# Nanobody variants against a bacterial FeS cluster biogenesis domain-containing protein

Target sequence: MTQATQPAKGIMMTEAALKHVLELRDKHGKDLCLRVGVKGGGCSGMSYTMDFEDPANIRPDDEVFDYDGFKVVSDPKSMLYIYGLVLDYSNALIGGGFKFMNPNATQTCGCGTSFSA

Starting nanobody, numbered sequentially along the chain: EVQLVESGGGLVQPGGSLRLSCAASGFTSSINIMAWYRQAPGKGRELVAGISSRGKPFYADSVKGRFTISRDNAKNTLYLQMNSLRPEDTAVYYCAALAKSRYNSGVFYLYWGQGTLVTVSS

The two are predicted to dock like this:
């Protein structure tokens, strides 16, 4: 019998995260998209990555999520780990910054940028 | 009803080869990503290889150059050719499929097969 995991939307951003990402994009220049992904390593085995890149670099097999004309993209390998990810942002003095809320993670490190799944 | 059915596992000597197959049925739209995972006794499940709907493969570092993933979209079947097998490759191998829901735009499901055992032992 084939089992499915809990269904989840692609990659989501809270209003706070989107606002902060757009502020950062404006410092780099207009018309960049955000690539969200994972790489091996980090304190819990996997690390989230976030990079601004030229929309011309979007590949046909990337997943693209549109937020009022701003594109968030992820490669197929990363999507296996982060489908359903919610990106949030906190202005807190301690523990502030981007927060990665990943329903597929079984453990998240204290800094919130590494996970195991 | 969605099904993923693996076959091709077995006992093989070090340096040998096996070819795994995974037949997918019941999907109402194209499958975004198909992948092979494995789980050795006492260890967590790990990604081995995946392939996008456009046929672009990706591999774990531990199997690059030895394993080849492919998919036949006409048969809706995923393959894993495993060459130069090592005792460390011993595991239950699982087929997985990441697919968009036809009912809820932007929602993904990750489906799992039941697994096929590969044992590499002299």
């Amino acid at each position: 019998m084939t089992q499915a995991t809990q269904p989840a939307k692609g990659i989501m951003m809270t209003e706070a995260a989107l606002k902060h990402v757009l502020e950062l994009r404006d410092k780099h220049g207009k018309d960049l998209c955000l690539r969200v992904g994972v790489k091996g390593g980090g304190c819990s085995g996997m690390s989230y990555t976030m990079d601004f890149e030229d929309p011309a670099n979007i590949r046909p097999d990337d997943e693209v999520f549109d937020y009022d004309g701003f594109k968030v993209v992820s490669d197929p390998k990363s999507m296996l780990y982060i489908y359903g990810l919610v990106l949030d942002y906190s202005n807190a003095l301690i523990g502030g910054g981007f927060k990665f809320m990943n329903p597929n993670a079984t453990q998240t490190c204290g800094c919130g940028t590494s996970f195991s799944a | 009803e969605v099904q993923l059915v693996e076959s091709g596992g077995g006992l093989v000597q070090p340096g040998g080869s096996l070819r795994l197959s995974c037949a997918a049925s019941g999907f109402t739209s194209s499958i975004n990503i198909m992948a092979w995972y494995r789980q050795a006794p006492g260890k967590g499940r790990e990604l081995v290889a995946g392939i996008s709907s456009r046929g672009k493969p990706f591999y774990a570092d531990s199997v690059k150059g030895r394993f080849t993933i492919s998919r036949d979209n006409a048969k809706n079947t995923l393959y894993l050719q495993m060459n130069s097998l090592r005792p460390e490759d011993t595991a239950v191998y699982y087929c997985a499929a990441l697919a968009k829901s036809r009912y809820n735009s932007g929602v993904f499901y990750l489906y799992w097969g039941q697994g096929t055992l590969v044992t590499v032992s002299s």

All structures and binding outcomes described here are computed predictions rather than measurements.

## CDR2 and the contact with the target's N-terminus

Round 1. Does S52G compromise predicted binding?

Result: No, predicted binding is about the same, and the starting design remains the current lead. In the binder's CDR2, Ser52 hydrogen-bonds to target Asp61 and rests against both that residue and target Pro76. Glycine hardly reaches Asp61, but the backbone of binder Arg54 gains a hydrogen bond to it, which may make up for the missing hydroxyl.

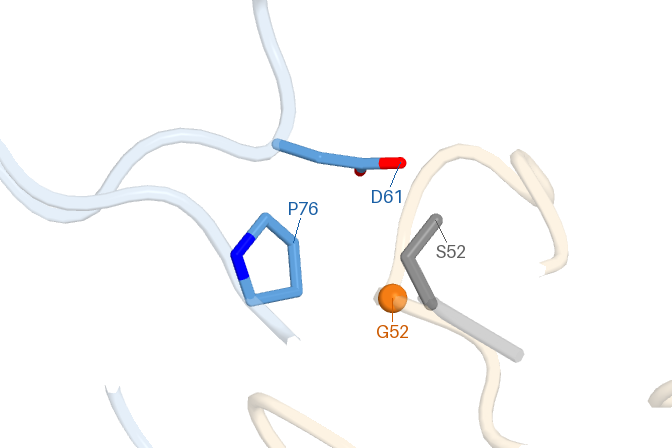
S52G beside target Asp61 and Pro76, with the old side chain in gray, the new residue in orange and the target's residues in blue. These views use one predicted model apiece and draw its polar contacts as dashes; the description keeps to bonds found in a majority of the models.

Round 2. Would the Y111M variant be expected to bind better or worse than the current lead?

Result: Better, by prediction, and Y111M is carried forward. Tyrosine and methionine at this CDR3 position both lie against target Thr2 and Ala4. Elsewhere, binder Val107 gains contact with target Lys9, while binder Leu98 and Tyr109 ease away from target Leu80 and Pro7, respectively. Flexible methionine may fit the target's N-terminal stretch more easily, but the contacts do not clearly explain the gain.

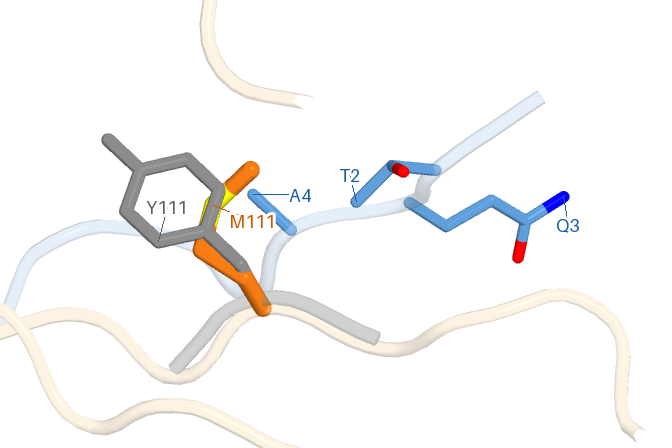
Y111M beside target Thr2, Gln3 and Ala4.

## The loops around the target's helix

Round 3. What is the predicted binding consequence of I33P/S105N/Y109R?

Result: Decline, and a large one. In the current lead, CDR1 residue Ile33 covers Pro76 and Leu80 of the target's helix, while CDR3 residues Ser105 and Tyr109 only graze the target. The variant cannot be placed reliably, so its contacts are unknown. Proline may distort CDR1 by restricting its backbone, but this round cannot separate the three mutations.

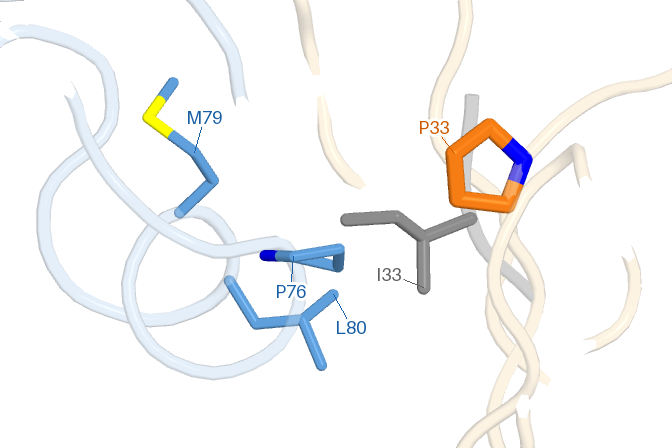
I33P overlaid on the current lead's pose, near target Pro76, Met79 and Leu80.

Round 4. What does R54W/F108S/L110H do to predicted binding?

Result: It severely impairs predicted binding, and no dependable model of the complex emerges. In the current lead, CDR2 residue Arg54 lies against target Pro60 and forms a salt bridge with target Asp61. In CDR3, Phe108 nestles among target Gly10, Glu63, Phe65, Met79 and Tyr83, and Leu110 also leans on that tyrosine. Making both CDR3 side chains polar plausibly costs hydrophobic contact, though no single mutation can be blamed.

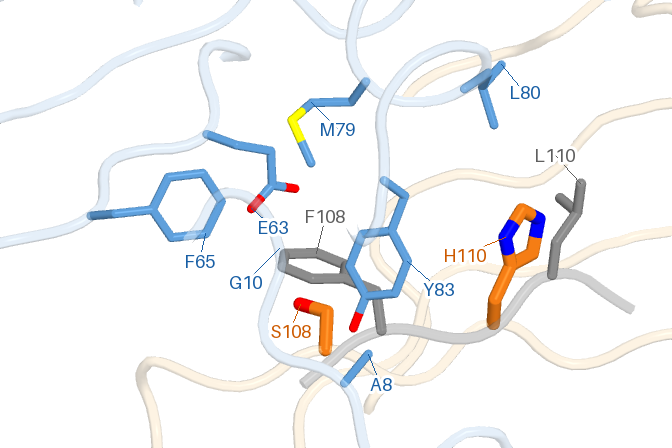
F108S and L110H among target Ala8, Gly10, Glu63, Phe65, Met79, Leu80 and Tyr83.

Round 5. Does L110K compromise predicted binding?

Result: It doesn't; it strengthens predicted binding, and L110K joins Y111M in the current lead. Lysine keeps leucine's backbone hydrogen bonds to target Thr5 and its contact with target Tyr83, then adds a hydrogen bond to the backbone of target Leu80. Its long carbon chain probably stands in for leucine, while its amino group reaches a carbonyl near the end of the helix.

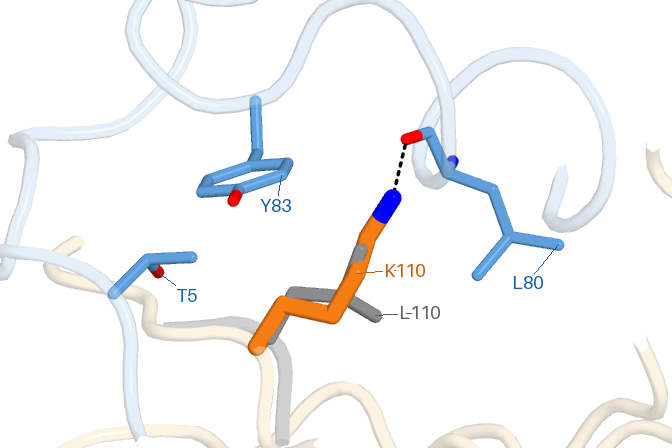
L110K beside target Thr5, Leu80 and Tyr83.

Round 6. Would I33F/F58D/S105D be expected to bind better or worse than the current lead?

Result: Worse, by prediction. Binder Phe58, in CDR2, spans target Pro76, Lys77 and Leu80, whereas aspartate keeps only Lys77, forming a salt bridge with it. The larger binder Phe33 adds Lys77 to its contacts, and binder position 105 still just brushes target Lys9.

The surroundings shift too. Binder Leu98 and Lys110 settle against target Leu80, but framework Leu47 loses target Lys77 and Leu80, and binder Ser52 no longer fits closely against target Asp61. The salt bridge may not repay the lost aromatic cover, although crowding by Phe33 could also contribute.

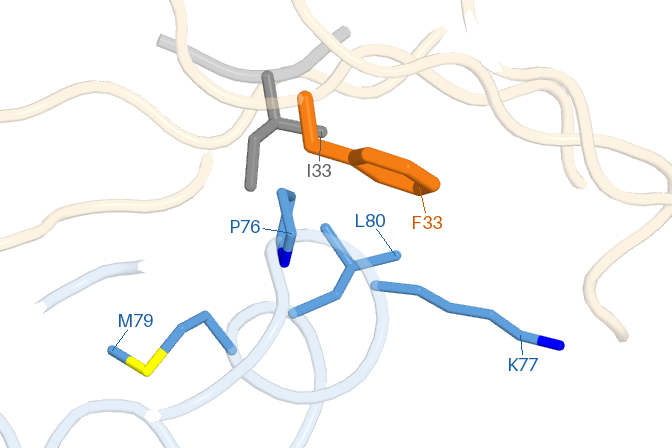
I33F beside target Pro76, Lys77, Met79 and Leu80.

Round 7. What verdict describes the predicted effect of I33L/F58L/Y109F on binding?

Result: Decline, by a wide margin. Binder Ile33 and Phe58 share target Pro76 and Leu80 in the current lead, while binder Tyr109 makes only glancing contacts. The variant has no trustworthy placement to compare. All three substitutions look conservative, which suggests that keeping side chains hydrophobic is not enough when their shapes change.

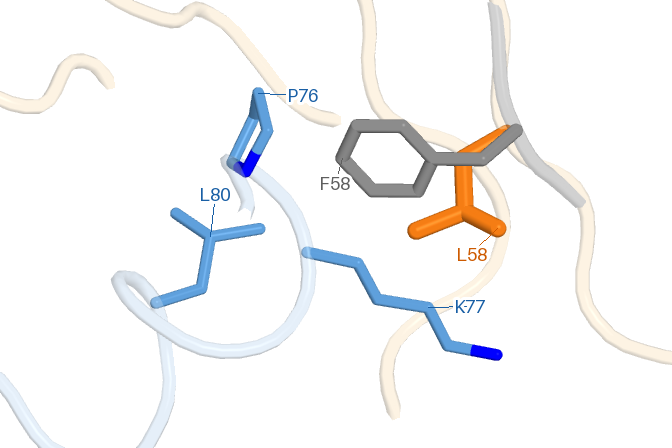
F58L overlaid on the current lead's pose, near target Pro76, Lys77 and Leu80.

## CDR3 between the target's N-terminal stretch and Tyr83

Round 8. What does F108Y do to predicted binding?

Result: It leaves predicted binding essentially unchanged, and the current lead keeps Phe108. Tyrosine preserves the backbone hydrogen bond with target Ala8 and the ring contacts with target Glu63, Phe65, Met79 and Tyr83. It gains a hydrogen bond to Glu63 and loses contact with target Gly10. The shared aromatic ring appears to do the work, with no net benefit from the hydroxyl.

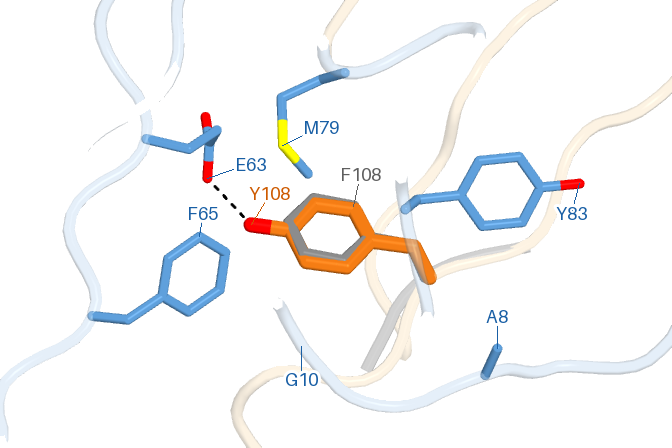
F108Y among target Ala8, Gly10, Glu63, Phe65, Met79 and Tyr83.

Round 9. Does Y59W/K100R/V107Y compromise predicted binding?

Result: No, predicted binding is intact but no better, so none of these mutations is kept. Binder position 59, in CDR2, scarcely meets target Lys77 with either ring. In CDR3, Arg100 maintains lysine's salt bridge with target Glu63, and Tyr107 adds target Ala8 to valine's contacts with Pro7 and Lys9. Preserving the charge pair and the existing contacts probably explains the tolerance.

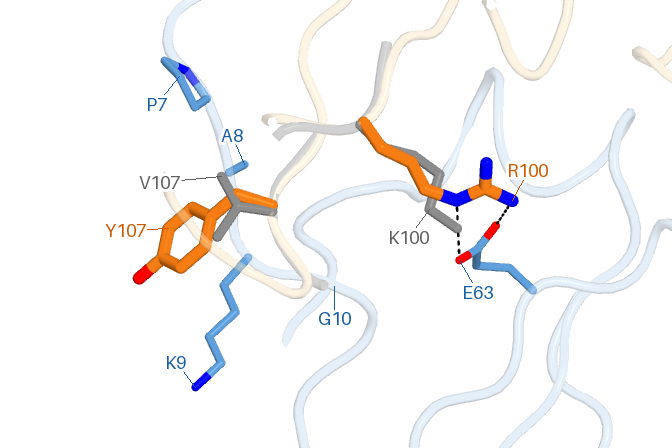
V107Y and K100R beside target Pro7, Ala8, Lys9, Gly10 and Glu63.

Round 10. Would R54S/G106I/F108N be expected to bind better or worse than the current lead?

Result: Far worse, by prediction, with no reliable bound arrangement. In the current lead, binder Arg54 touches target Pro60 and Asp61, binder Gly106 pairs backbone to backbone with target Gly10, and binder Phe108 fills the patch around target Phe65 and Met79. Small, polar asparagine seems a poor match for that patch, and branched isoleucine could strain the backbone pairing, but their effects are entangled here.

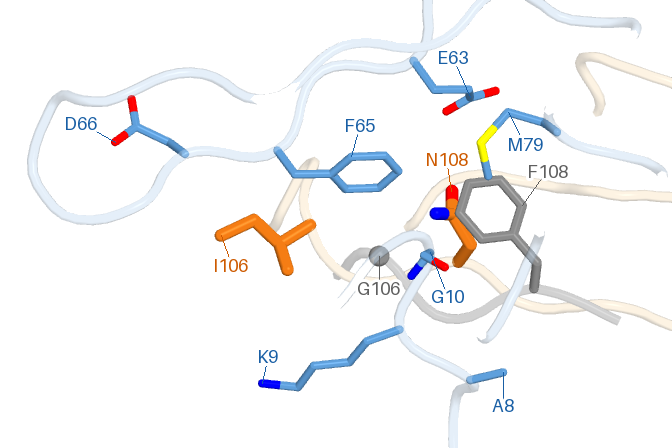
F108N and G106I near target Ala8, Lys9, Gly10, Glu63, Phe65, Asp66 and Met79.

Round 11. What is the predicted binding consequence of F108L?

Result: Decline, and a steep one. Leucine retains the backbone hydrogen bond with target Ala8 and the contact with target Tyr83, but loses target Gly10, Glu63, Phe65 and Met79. Neighboring binder Val107 also loses target Lys9. Since leucine is itself hydrophobic, the likely requirement is the reach and broad, flat face of an aromatic ring.

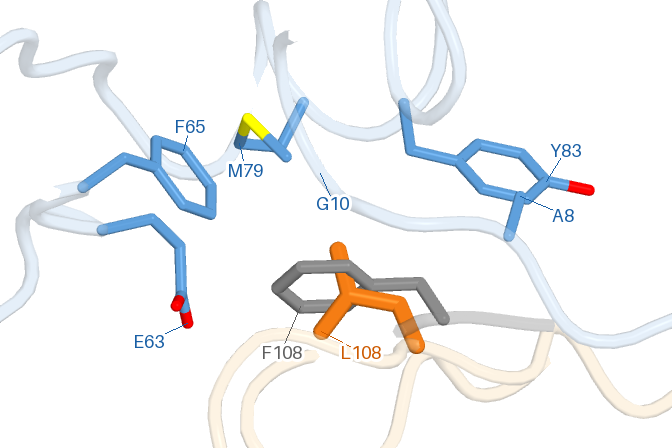
F108L among target Ala8, Gly10, Glu63, Phe65, Met79 and Tyr83.

Round 12. What does K110V do to predicted binding?

Result: It greatly impairs predicted binding. Binder Lys110 links target Thr5, Leu80 and Tyr83, whereas the valine variant cannot be positioned with confidence. Losing lysine's hydrogen bond to Leu80 is unlikely to be the whole reason, because leucine lacks it too and still supports a complex. Valine, which branches right beside the backbone, may be too short to cover Tyr83 well.

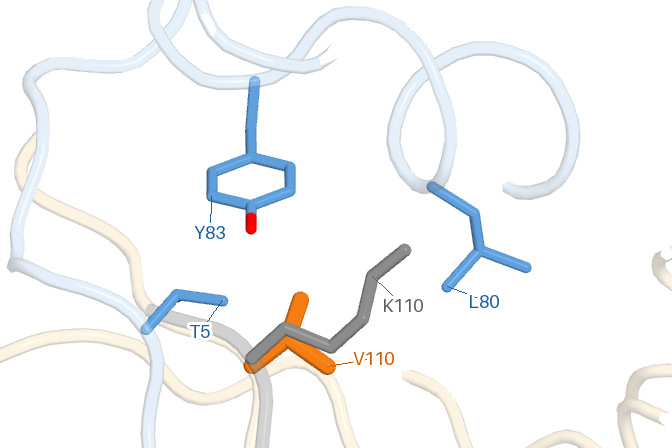
K110V beside target Thr5, Leu80 and Tyr83.

## CDR2 and the aromatic contacts

Round 13. Does S52N compromise predicted binding?

Result: Yes, predicted binding is badly compromised. Binder Ser52 sits close against target Asp61 and Pro76, and the asparagine variant yields no credible complex. Asparagine can also form hydrogen bonds, yet it fares far worse than glycine, which has no side chain to offer one. Together, these variants suggest a tight space where small size matters most.

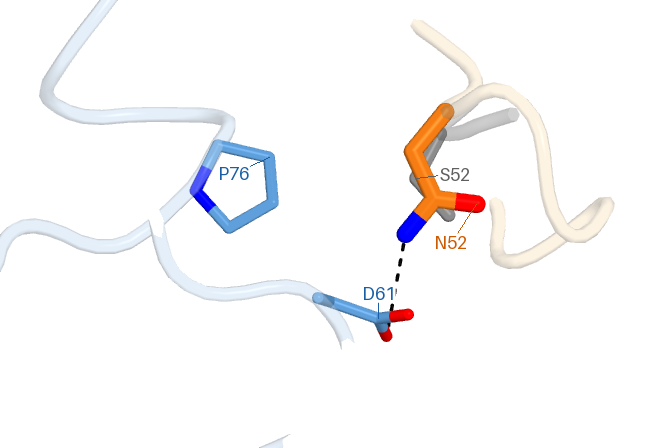
S52N beside target Asp61 and Pro76.

Round 14. Would F58L alone be expected to bind better or worse than the current lead?

Result: Far worse, by prediction. The ring of binder Phe58 lies across target Pro76, Lys77 and Leu80, and with leucine the binder's placement becomes uncertain. A smaller, nonplanar side chain probably cannot cover the same stretch of helix. This mutation could by itself account for round 7, although that does not show the other two mutations there to be harmless.

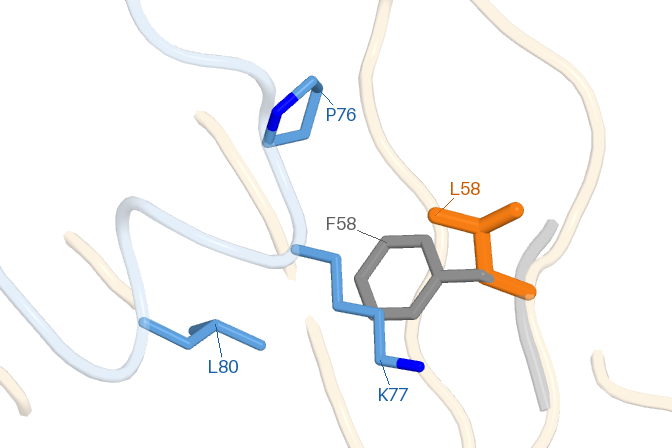
F58L superimposed on the current lead's pose, beside target Pro76, Lys77 and Leu80.

Round 15. What verdict describes the predicted effect of F58I on binding?

Result: Decline, again a large one. No reliable model shows whether isoleucine retains any of the ring's contacts with target Pro76, Lys77 and Leu80. With two aliphatic replacements faring similarly, the helix appears to favor an aromatic partner. Such rings commonly stack well against proline and the carbon chain of lysine.

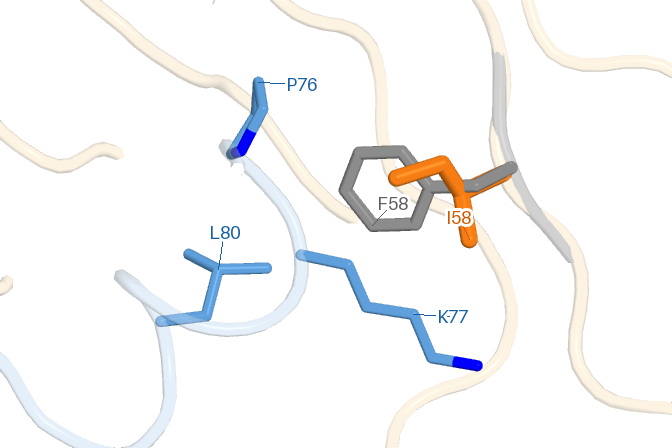
F58I superimposed on the current lead's pose, beside target Pro76, Lys77 and Leu80.

Round 16. What does F108N alone do to predicted binding?

Result: It sharply impairs predicted binding, leaving no convincing bound structure. The mutation removes the ring that meets target Phe65, Met79 and Tyr83, and a short amide is presumably ill suited to that largely nonpolar surface. F108N is thus enough to produce a loss like that in round 10, leaving the separate effects of R54S and G106I unknown.

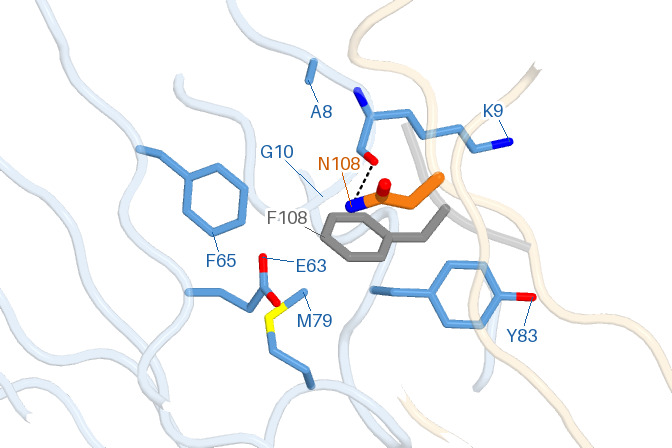
F108N among target Ala8, Lys9, Gly10, Glu63, Phe65, Met79 and Tyr83.

Round 17. Does R54Q compromise predicted binding?

Result: No, predicted binding holds at about the same level, and the current lead keeps Arg54. Glutamine lies against target Pro60 and Asp61 just as arginine does. Despite the nearby aspartate, a positive charge therefore seems dispensable at this CDR2 position.

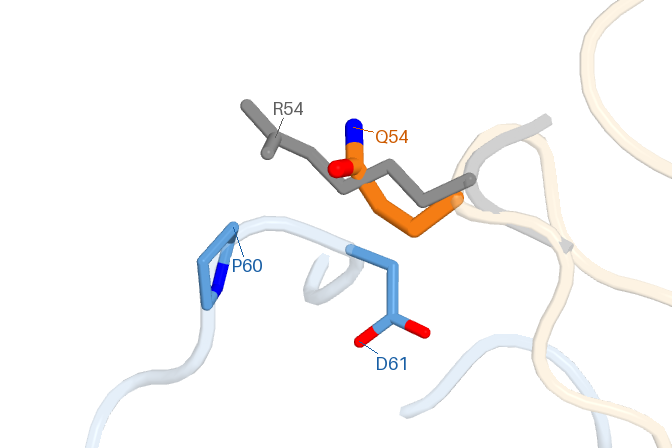
R54Q beside target Pro60 and Asp61.

## CDR1 and the flanks of binder Phe108

Round 18. Would N32S/I33V/G106N be expected to bind better or worse than the current lead?

Result: Better, by prediction, and all three mutations are carried forward. In CDR1, Ser32 keeps asparagine's hydrogen bond to target Glu63, and Val33 keeps isoleucine's contacts with target Pro76 and Leu80. In CDR3, Asn106 preserves the backbone pairing with target Gly10 and adds contact with target Phe65. That extra contact is a plausible source of the gain, but the smaller CDR1 side chains may also help, and none of the three is tested alone.

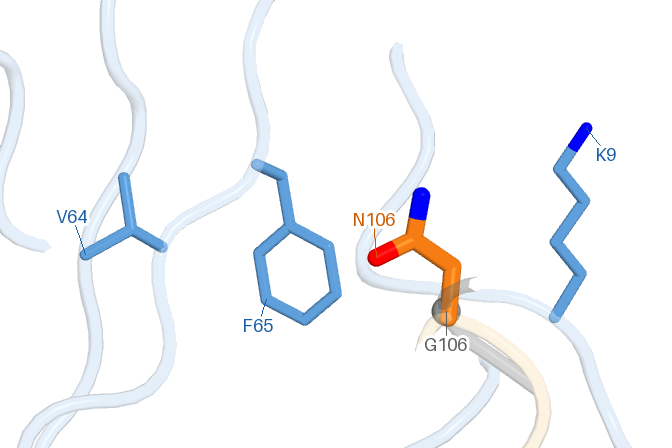
G106N beside target Lys9, Val64 and Phe65.

Round 19. What is the predicted binding consequence of Y109R?

Result: None to speak of, so the current lead keeps Tyr109. Tyrosine rests on target Pro7, while arginine also reaches target Ala4 and Thr5 and hydrogen-bonds to the Thr5 backbone. Meanwhile, binder Ser32 loses its hydrogen bond to target Glu63, perhaps offsetting the gains. This tolerance points toward I33P or S105N as the trouble in round 3, although the surrounding sequence differs.

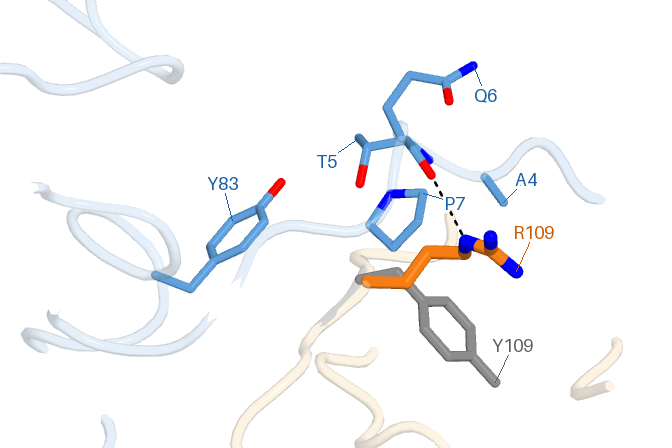
Y109R beside target Ala4, Thr5, Gln6, Pro7 and Tyr83.

## The whole interface

The best design of the series comes from round 18 and carries N32S/I33V/G106N/L110K/Y111M. It is predicted to bind far better than the starting nanobody, and its interface is modelled with confidence.

Final sequence: EVQLVESGGGLVQPGGSLRLSCAASGFTSSISVMAWYRQAPGKGRELVAGISSRGKPFYADSVKGRFTISRDNAKNTLYLQMNSLRPEDTAVYYCAALAKSRYNSNVFYKMWGQGTLVTVSS

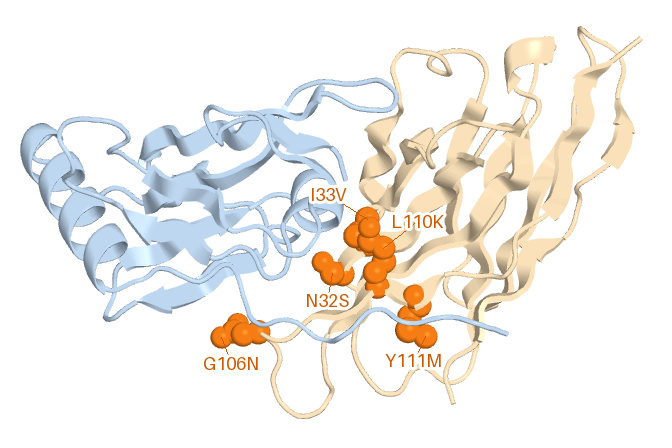
The whole final complex, with the target in pale blue, the binder in pale orange and the side chains that differ from the start as orange spheres.

The predictions favor a binder with two aromatic anchors. Phe58 covers the target's helix at Pro76, Lys77 and Leu80, with binder Val33 and Leu47 alongside. Phenylalanine or tyrosine at binder position 108 fills the patch formed by target Glu63, Phe65, Met79 and Tyr83.

Around these anchors, the favored design pairs its backbone at positions 106, 108, 110 and 112 with target Gly10, Ala8, Thr5 and Gln3, respectively. Lysine is the best residue tried at binder position 110, where it offers both a long carbon chain and a hydrogen-bonding tip, and methionine is preferred to tyrosine at 111. Binder position 52 calls for something as small as serine or glycine, and Ser32, Val33 and Asn106 are favored as a set. There is more latitude at binder positions 54, 59, 107 and 109, and either lysine or arginine at 100 pairs with target Glu63.

The predictions argue against replacing either anchor with an aliphatic or small polar residue, enlarging binder position 52 to asparagine, or shortening position 110 to valine. Proline, phenylalanine and leucine at binder position 33 also warrant caution, though each appears only alongside other mutations.